# A minibinder for a (2Fe-2S) ferredoxin

The target is a (2Fe-2S) ferredoxin from Pseudobacteriovorax antillogorgiicola, possibly one domain of it.

Target sequence: MKASGPMLETKFQALGHVIICQGCCCGQVKDGNPEVPLTYLRKEWIKHRLFRWFHLSISECLGPCDLPNVISITTNNQNWYFGKLQVHDYHLLVSWLVSCKKTGQLKPLPSSLMELSMKRFRSLD

Starting binder: GVDVEEVRKKYKLVEVFSIDGKEPVFDENSTAPLAEDAFGNPELVYLHRDKDGKIHMFVFLLKPQ

Predicted structure:
Amino acid sequence: MKASGPMLETKFQALGHVIICQGCCCGQVKDGNPEVPLTYLRKEWIKHRLFRWFHLSISECLGPCDLPNVISITTNNQNWYFGKLQVHDYHLLVSWLVSCKKTGQLKPLPSSLMELSMKRFRSLD
Amino acid sequence: GVDVEEVRKKYKLVEVFSIDGKEPVFDENSTAPLAEDAFGNPELVYLHRDKDGKIHMFVFLLKPQ
């Protein structure tokens, strides 16, 4: 990891970064995978003004194409990858994001979403 | 993912930010997915795993050259 010199400040600090996979296998209904409700996600991000609290990236393939549908969530000190999301899991995600915004704090992720977590990276020895 | 050097041929990376404020580190094998933000603006999302295993996430806004 490369650290720069004095840390820059921004008035636009976020709680986290949410990456929604839409590509490769994710969202491919013709292949039997759940749709990714992109219109709903974009609308909710704007409606609830989540974009100052959580940056949204709607991304091409994130790598683990054997577990569609995939998302990633990154905060200051943690990163999660979740797989096998169904449409209702995206609704649950939005509810969690709204809840975090309301309090200005990261709340624990819902247990049903945590059950979809995956080990994305090899352990370092 | 896409080769970051190939993206630089077509796009100017005009704004870089990261949640933890660190500068991105590219190596010769760096790849990153193309993405869009909530408003449809194109970006490049880059993940870097440091020697301690911590994940750093960087977002680059893209402008056509």

All structures and binding outcomes here are computed predictions, not measurements.

## The binder's middle strands and nearby loops

The first variant combines P33I and R49A, and is predicted to weaken affinity relative to the working design, the best so far. Binder Pro33 only grazes the target, whereas Arg49 lies against target Phe121 and Leu124 and hydrogen-bonds to the backbone of Arg122. The variant has no reliable pose. Losing the long arginine is a plausible cause, although the edits are not separated.

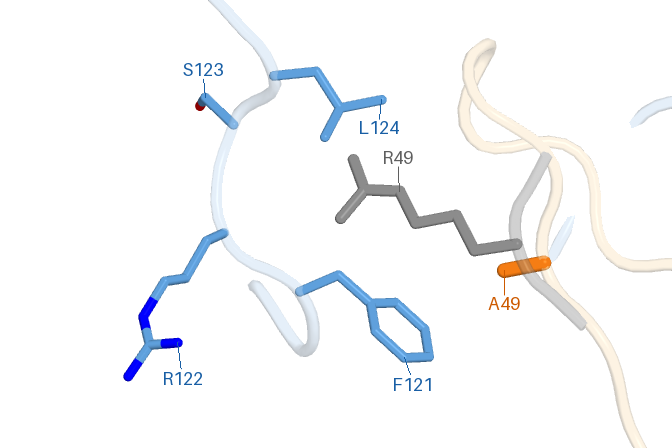
R49A overlaid on the earlier pose near target Phe121, Arg122 and Leu124, with the old side chain gray, the new one orange and target residues blue. Throughout, dashed lines are the polar contacts of just the one model drawn; the text goes by what most predictions agree on, which may be fewer bonds.

With P33Y and D50L, the modelled interaction loses strength against the working design. Binder Pro33 brushes target Ser59 through Leu62, and Asp50 brushes target Leu124. Both replacements offer more nonpolar surface, but no dependable pose emerges, and the contacts do not explain the loss.

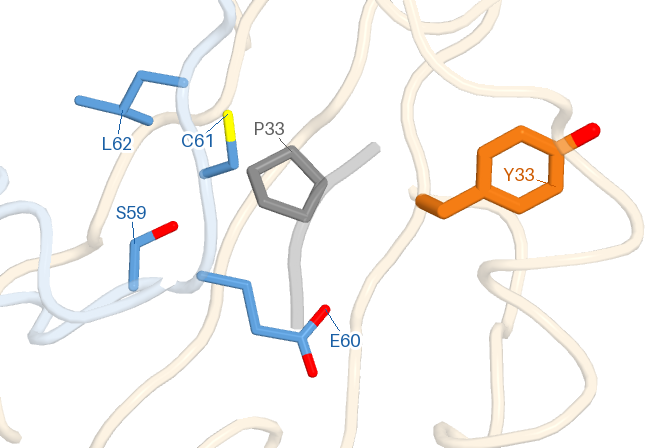
P33Y overlaid on the earlier pose beside target Ser59 through Leu62.

For K22Y with A35N, the predicted verdict is unfavorable. Binder Lys22 scarcely reaches the target, but Ala35 rests on target Ser59, between residues that pair with the target's backbone. Asparagine may crowd this junction, though the variant's position is uncertain and either edit could be responsible.

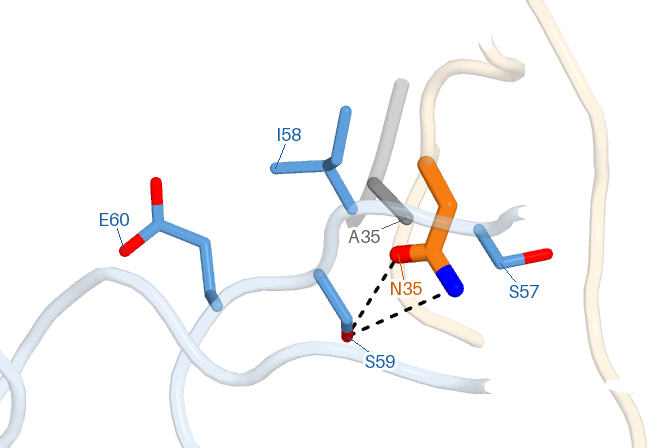
A35N beside target Ser57 through Glu60.

D52N is predicted to be strongly affinity-enhancing and is carried into the working design. Aspartate and asparagine alike make only glancing contact with target Leu124 from this binder loop, so the contacts do not explain the gain. Removing a negative charge or changing the loop's preferred shape might contribute.

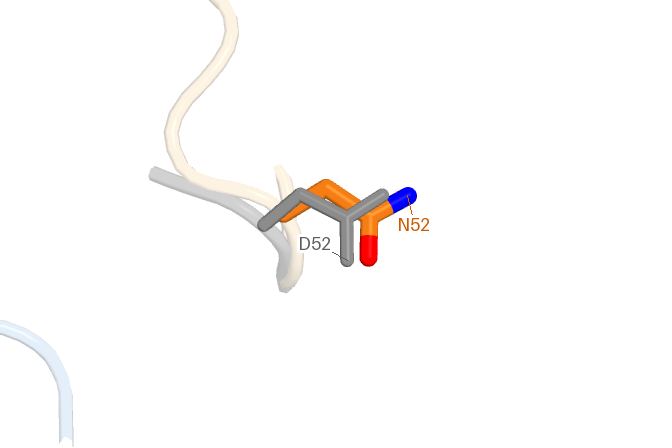
D52N, with no target residue close enough to be drawn.

## Contacts at binder Ala38, Arg49 and Phe17

A38Q greatly weakens predicted affinity. Binder Ala38 nestles against target Trp45 and Leu56 while its backbone hydrogen-bonds to target Arg42. With glutamine, the binder cannot be placed confidently, suggesting that a long polar side chain fits poorly where a methyl group sat.

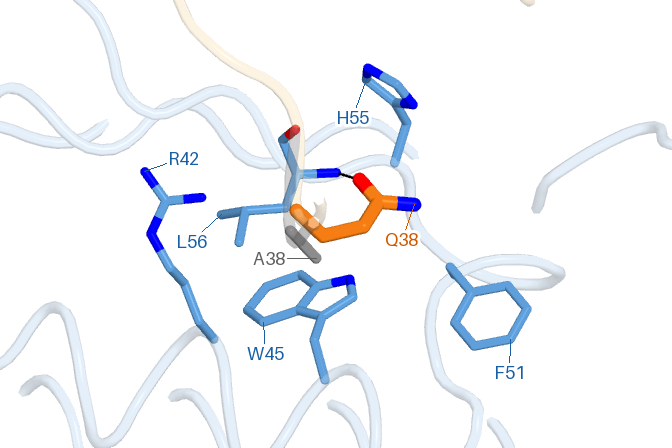
A38Q among target Arg42, Trp45, Phe51 and Leu56.

The R49K variant makes a weaker modelled interaction than the working design. Lysine still touches target Phe121, but loses the contact with Leu124 and the hydrogen bond to the Arg122 backbone. Binder Ile55 also leaves Phe121. Since the charge is unchanged, arginine's reach and broad guanidinium group appear to matter, consistent with the earlier variant containing R49A.

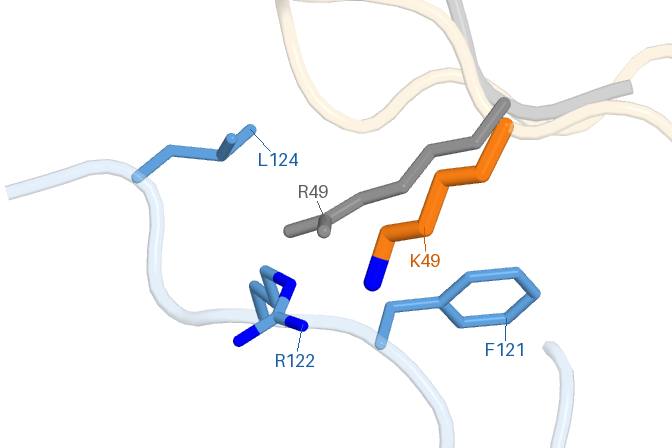
R49K near target Phe121, Arg122 and Leu124.

The computed verdict on F17M is unfavorable. Binder Phe17, in the first strand, spans target Ala14, Gly16, His17 and His55, whereas methionine keeps only His55. A flexible chain, although hydrophobic, seems to cover this patch less well than a flat ring.

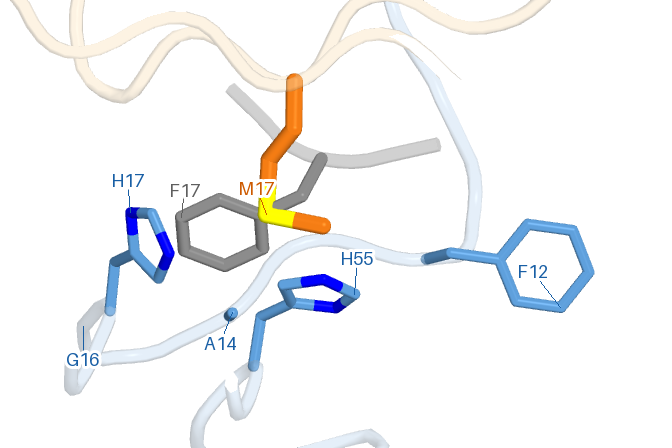
F17M near target Ala14, Gly16, His17 and His55.

A38E is predicted to be strongly affinity-reducing. Glutamate still meets target Trp45 and Leu56, but the backbone hydrogen bond to Arg42 disappears, and no salt bridge replaces it. Binder Val45 gains target Ile19, while binder Phe17 and Val59 lose target Ala14 and His55, respectively. As with glutamine, a larger polar side chain apparently disturbs a close fit.

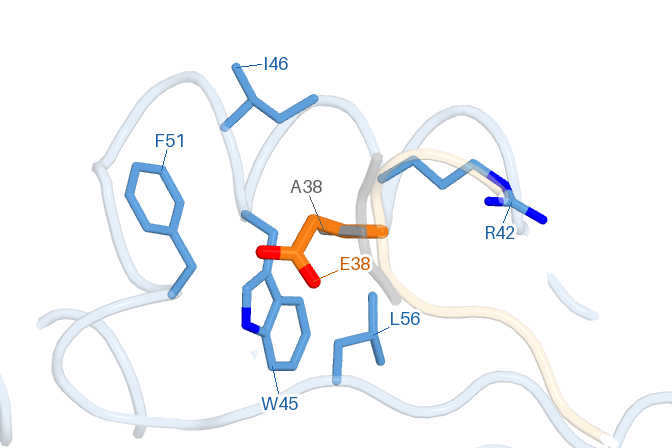
A38E among target Arg42, Trp45, Ile46 and Leu56.

F17N sharply lowers predicted affinity. Asparagine holds no steady contact with the target, and a new contact between binder Val45 and target Ile19 does not compensate. The order of phenylalanine, methionine and asparagine suggests that this position rewards broad nonpolar coverage.

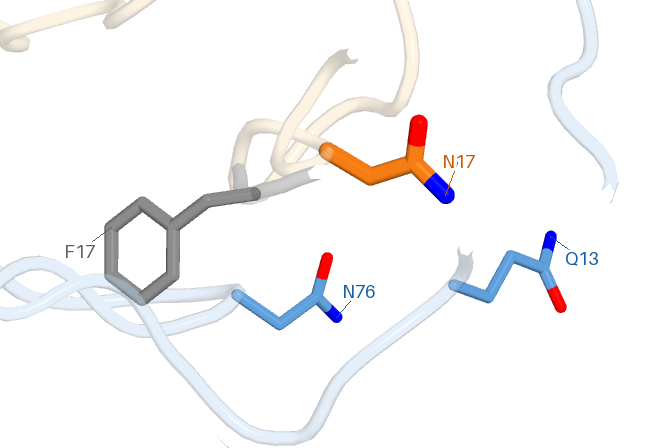
F17N near target Gln13 and Asn76, with the old binder overlaid on the new pose.

## Across the binder's sheet and its loops

With V25Q and L47A, the modelled interaction falls below that of the working design. Binder position 25 has no lasting target contact in either form. Leu47 lightly touches target Ile19, Thr74 and Tyr81, which alanine no longer reaches. Target His17 loses binder Val45 and Met57 and gains binder Ile19. Leucine may support the surrounding packing, but its effect is not isolated.

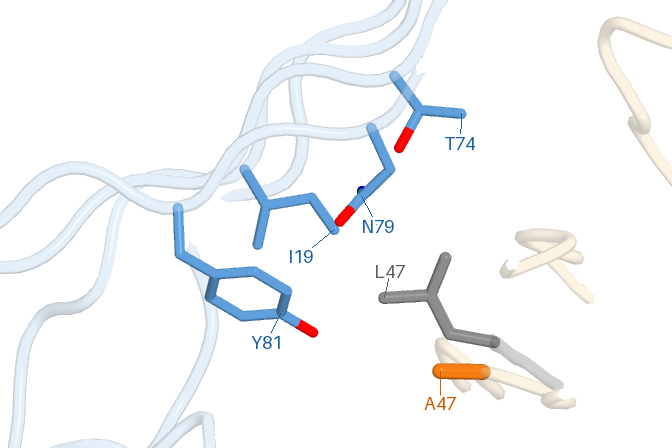
L47A near target Ile19, Thr74 and Tyr81.

For G40A with E43Q, the predicted verdict is strongly unfavorable. Binder Gly40 just touches target Arg42, while Glu43 hydrogen-bonds to target His55 and Ser57. The variant yields no trustworthy pose. Alanine restricts the backbone more than glycine, and glutamine swaps a charged acceptor for a neutral amide, so either could do the harm.

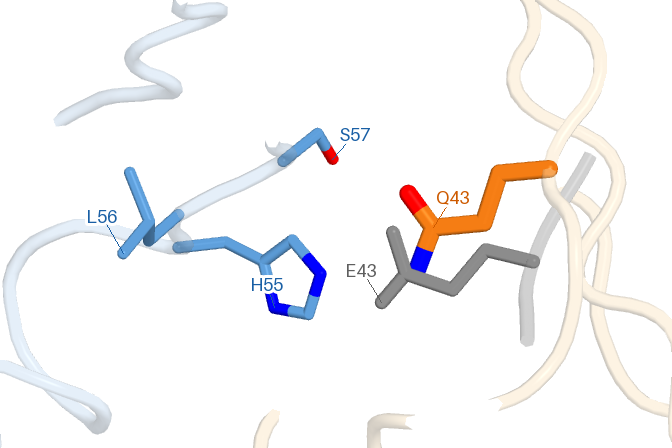
E43Q overlaid on the earlier pose beside target His55, Leu56 and Ser57.

V14R with P33I is predicted to be affinity-enhancing, and both edits enter the working design. Binder position 14 makes no steady target contact before or after. Ile33 packs against target Glu60, which proline only skimmed, and binder Lys54 gains a hydrogen bond to the backbone of target Asn76. Isoleucine suits a strand, but the credit belongs to the pair. The result also strengthens the suspicion that R49A caused the earlier loss with P33I.

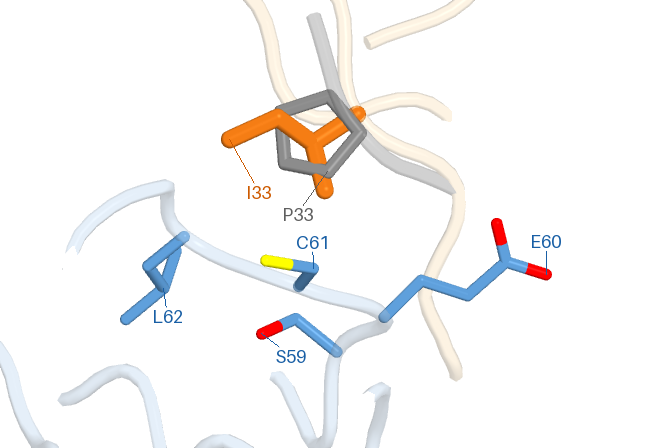
P33I beside target Ser59 through Leu62.

Together, F39K and M57S greatly weaken predicted affinity. Binder Phe39 lies on target Ile46 and Phe51, and binder Met57 on target Ile19 and Thr74. Both edits give up hydrophobic bulk, and the variant has no reliable placement. Lysine would bring a charge to a greasy patch, though this pair alone cannot assign blame.

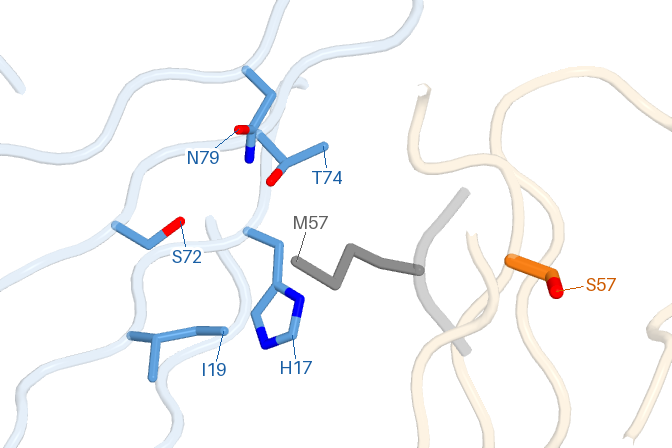
M57S overlaid on the earlier pose near target His17, Ile19 and Thr74.

The variant with F17N and V45H loses much modelled strength against the working design. Binder Phe17 and Val45 both lean on target His17, and with both replaced the pose is uncertain. F17N was already very costly alone, so little can be inferred about histidine at position 45.

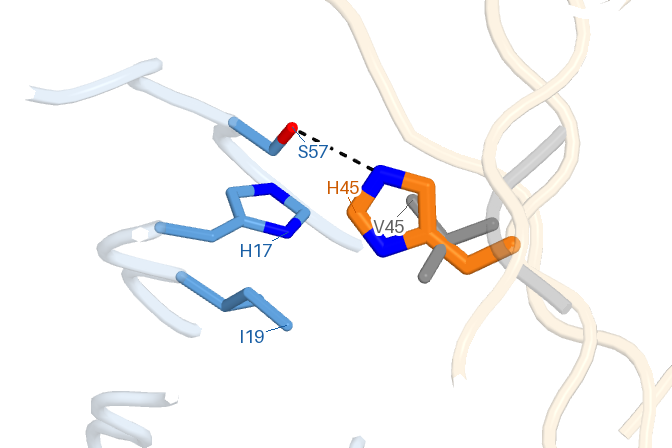
V45H near target His17, Ile19 and Ser57.

The computed verdict on V45Q with K54H is strongly unfavorable. One edit makes binder Val45, which meets target His17, longer and polar. The other shortens binder Lys54, perhaps putting the backbone of target Asn76 out of reach. With no dependable pose, their contributions remain unresolved.

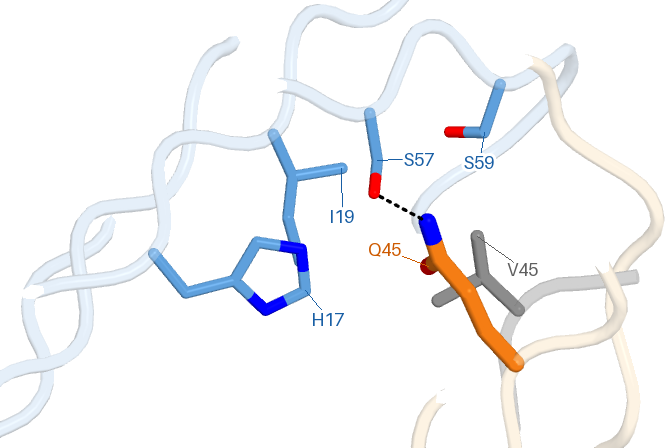
V45Q near target His17, Ile19, Ser57 and Ser59.

D37W is predicted to be strongly affinity-reducing. Binder Asp37 hydrogen-bonds through its backbone to target Arg42; tryptophan loses this bond and settles against target Phe51 and His55. Binder Ala38 gains a backbone bond to target Leu56 but leaves Trp45, and binder Ile33 moves from target Glu60 to Leu62. The bulky ring seems to shift the strand, at a cost its new contacts do not repay.

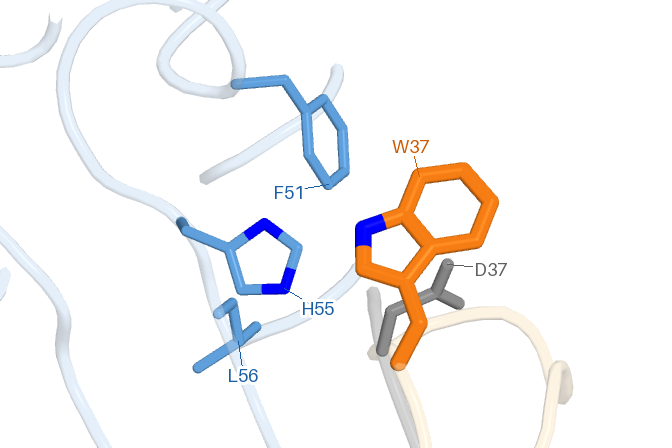
D37W near target Phe51, His55 and Leu56.

## The surface facing target His17 and Ile19

R8K with M57S improves predicted affinity, and both edits are kept in the working design. Binder position 8, in a helix, has no steady target contact either way. Binder Ser57 gives up methionine's contact with target Ile19, keeps Thr74, and both touches and hydrogen-bonds to target His17. Binder Leu47 shifts from target Phe121 to Ile19. The hydroxyl plausibly suits the histidine, although R8K may contribute. Since serine is tolerated here, F39K becomes the likelier cause of the earlier loss with M57S.

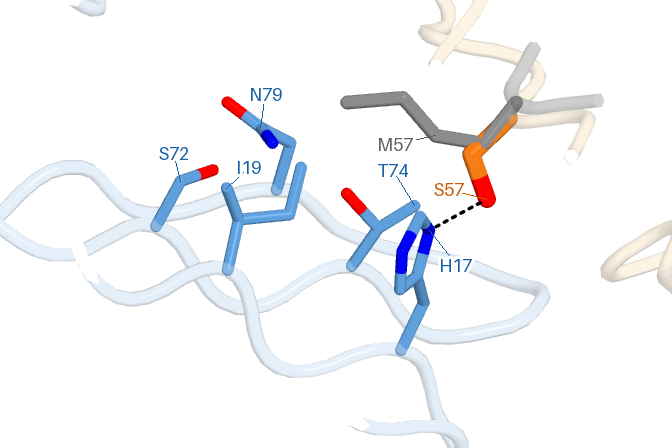
M57S near target His17, Ile19 and Thr74.

The V45E variant makes a far weaker modelled interaction than the working design. Glutamate keeps valine's contact with target His17 and adds Ile19, but binder Ser57 no longer packs against His17. Holding a carboxylate beside isoleucine probably costs more than the added contact returns. The variants with histidine and glutamine here agree with a preference for a compact nonpolar residue, though each carried a second edit.

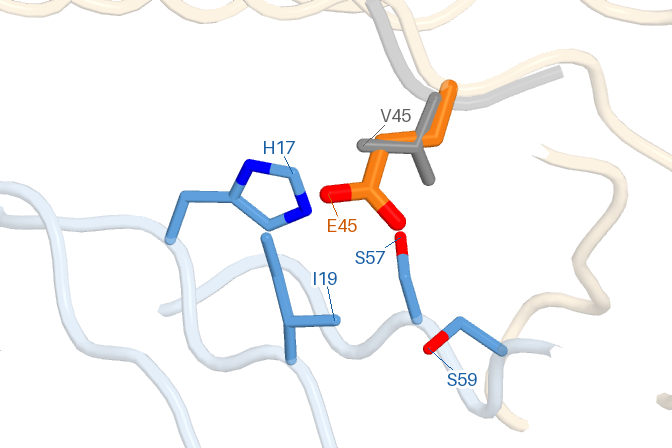
V45E near target His17, Ile19, Ser57 and Ser59.

## What the target favors

The best design carries R8K, V14R, P33I, D52N and M57S. It has a confidently modelled interface and is predicted to bind far better than the starting binder.

Final binder: GVDVEEVKKKYKLREVFSIDGKEPVFDENSTAILAEDAFGNPELVYLHRDKNGKIHSFVFLLKPQ

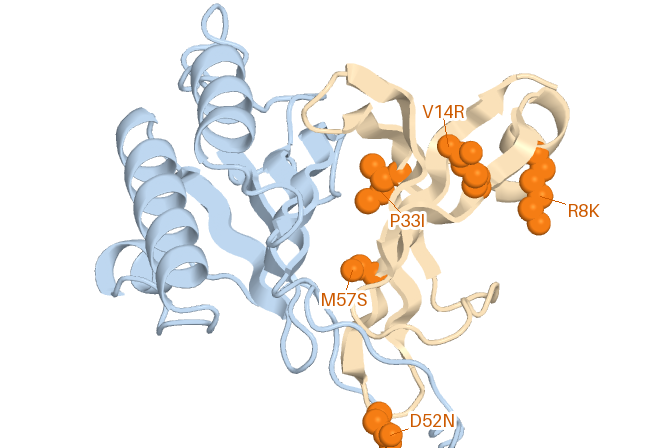
The final complex, with the target pale blue, the binder pale orange and side chains that differ from the start as orange spheres.

The predictions favor preserving the binder's second strand and adjoining loop. Binder Leu34 and Glu36 pair with the backbone of target Glu60 and Ile58, while target Arg42 forms a salt bridge with Glu36 and hydrogen bonds with the backbone of Asp37 and Ala38. Position 38 does best small, as alanine. Paired edits also suggest keeping binder Ala35 small and Phe39 hydrophobic against target Ile46 and Phe51.

Around target His17 and His55, the predictions favor an aromatic ring at binder position 17 and a compact nonpolar side chain at 45. With less certainty, they favor glutamate at 43, leucine at 47 and serine at 57. Toward the target's C terminus, binder position 49 prefers arginine, and neutral asparagine at 52 outperforms aspartate for reasons the contacts leave open. Binder Ile33 and the hydrogen bond from Lys54 are worth retaining, though neither is tested alone.

The edits to avoid, according to the predictions, are long polar side chains at binder position 38, tryptophan at 37, a negative charge at 45, loss of the ring at 17, and even the conservative swap to lysine at 49.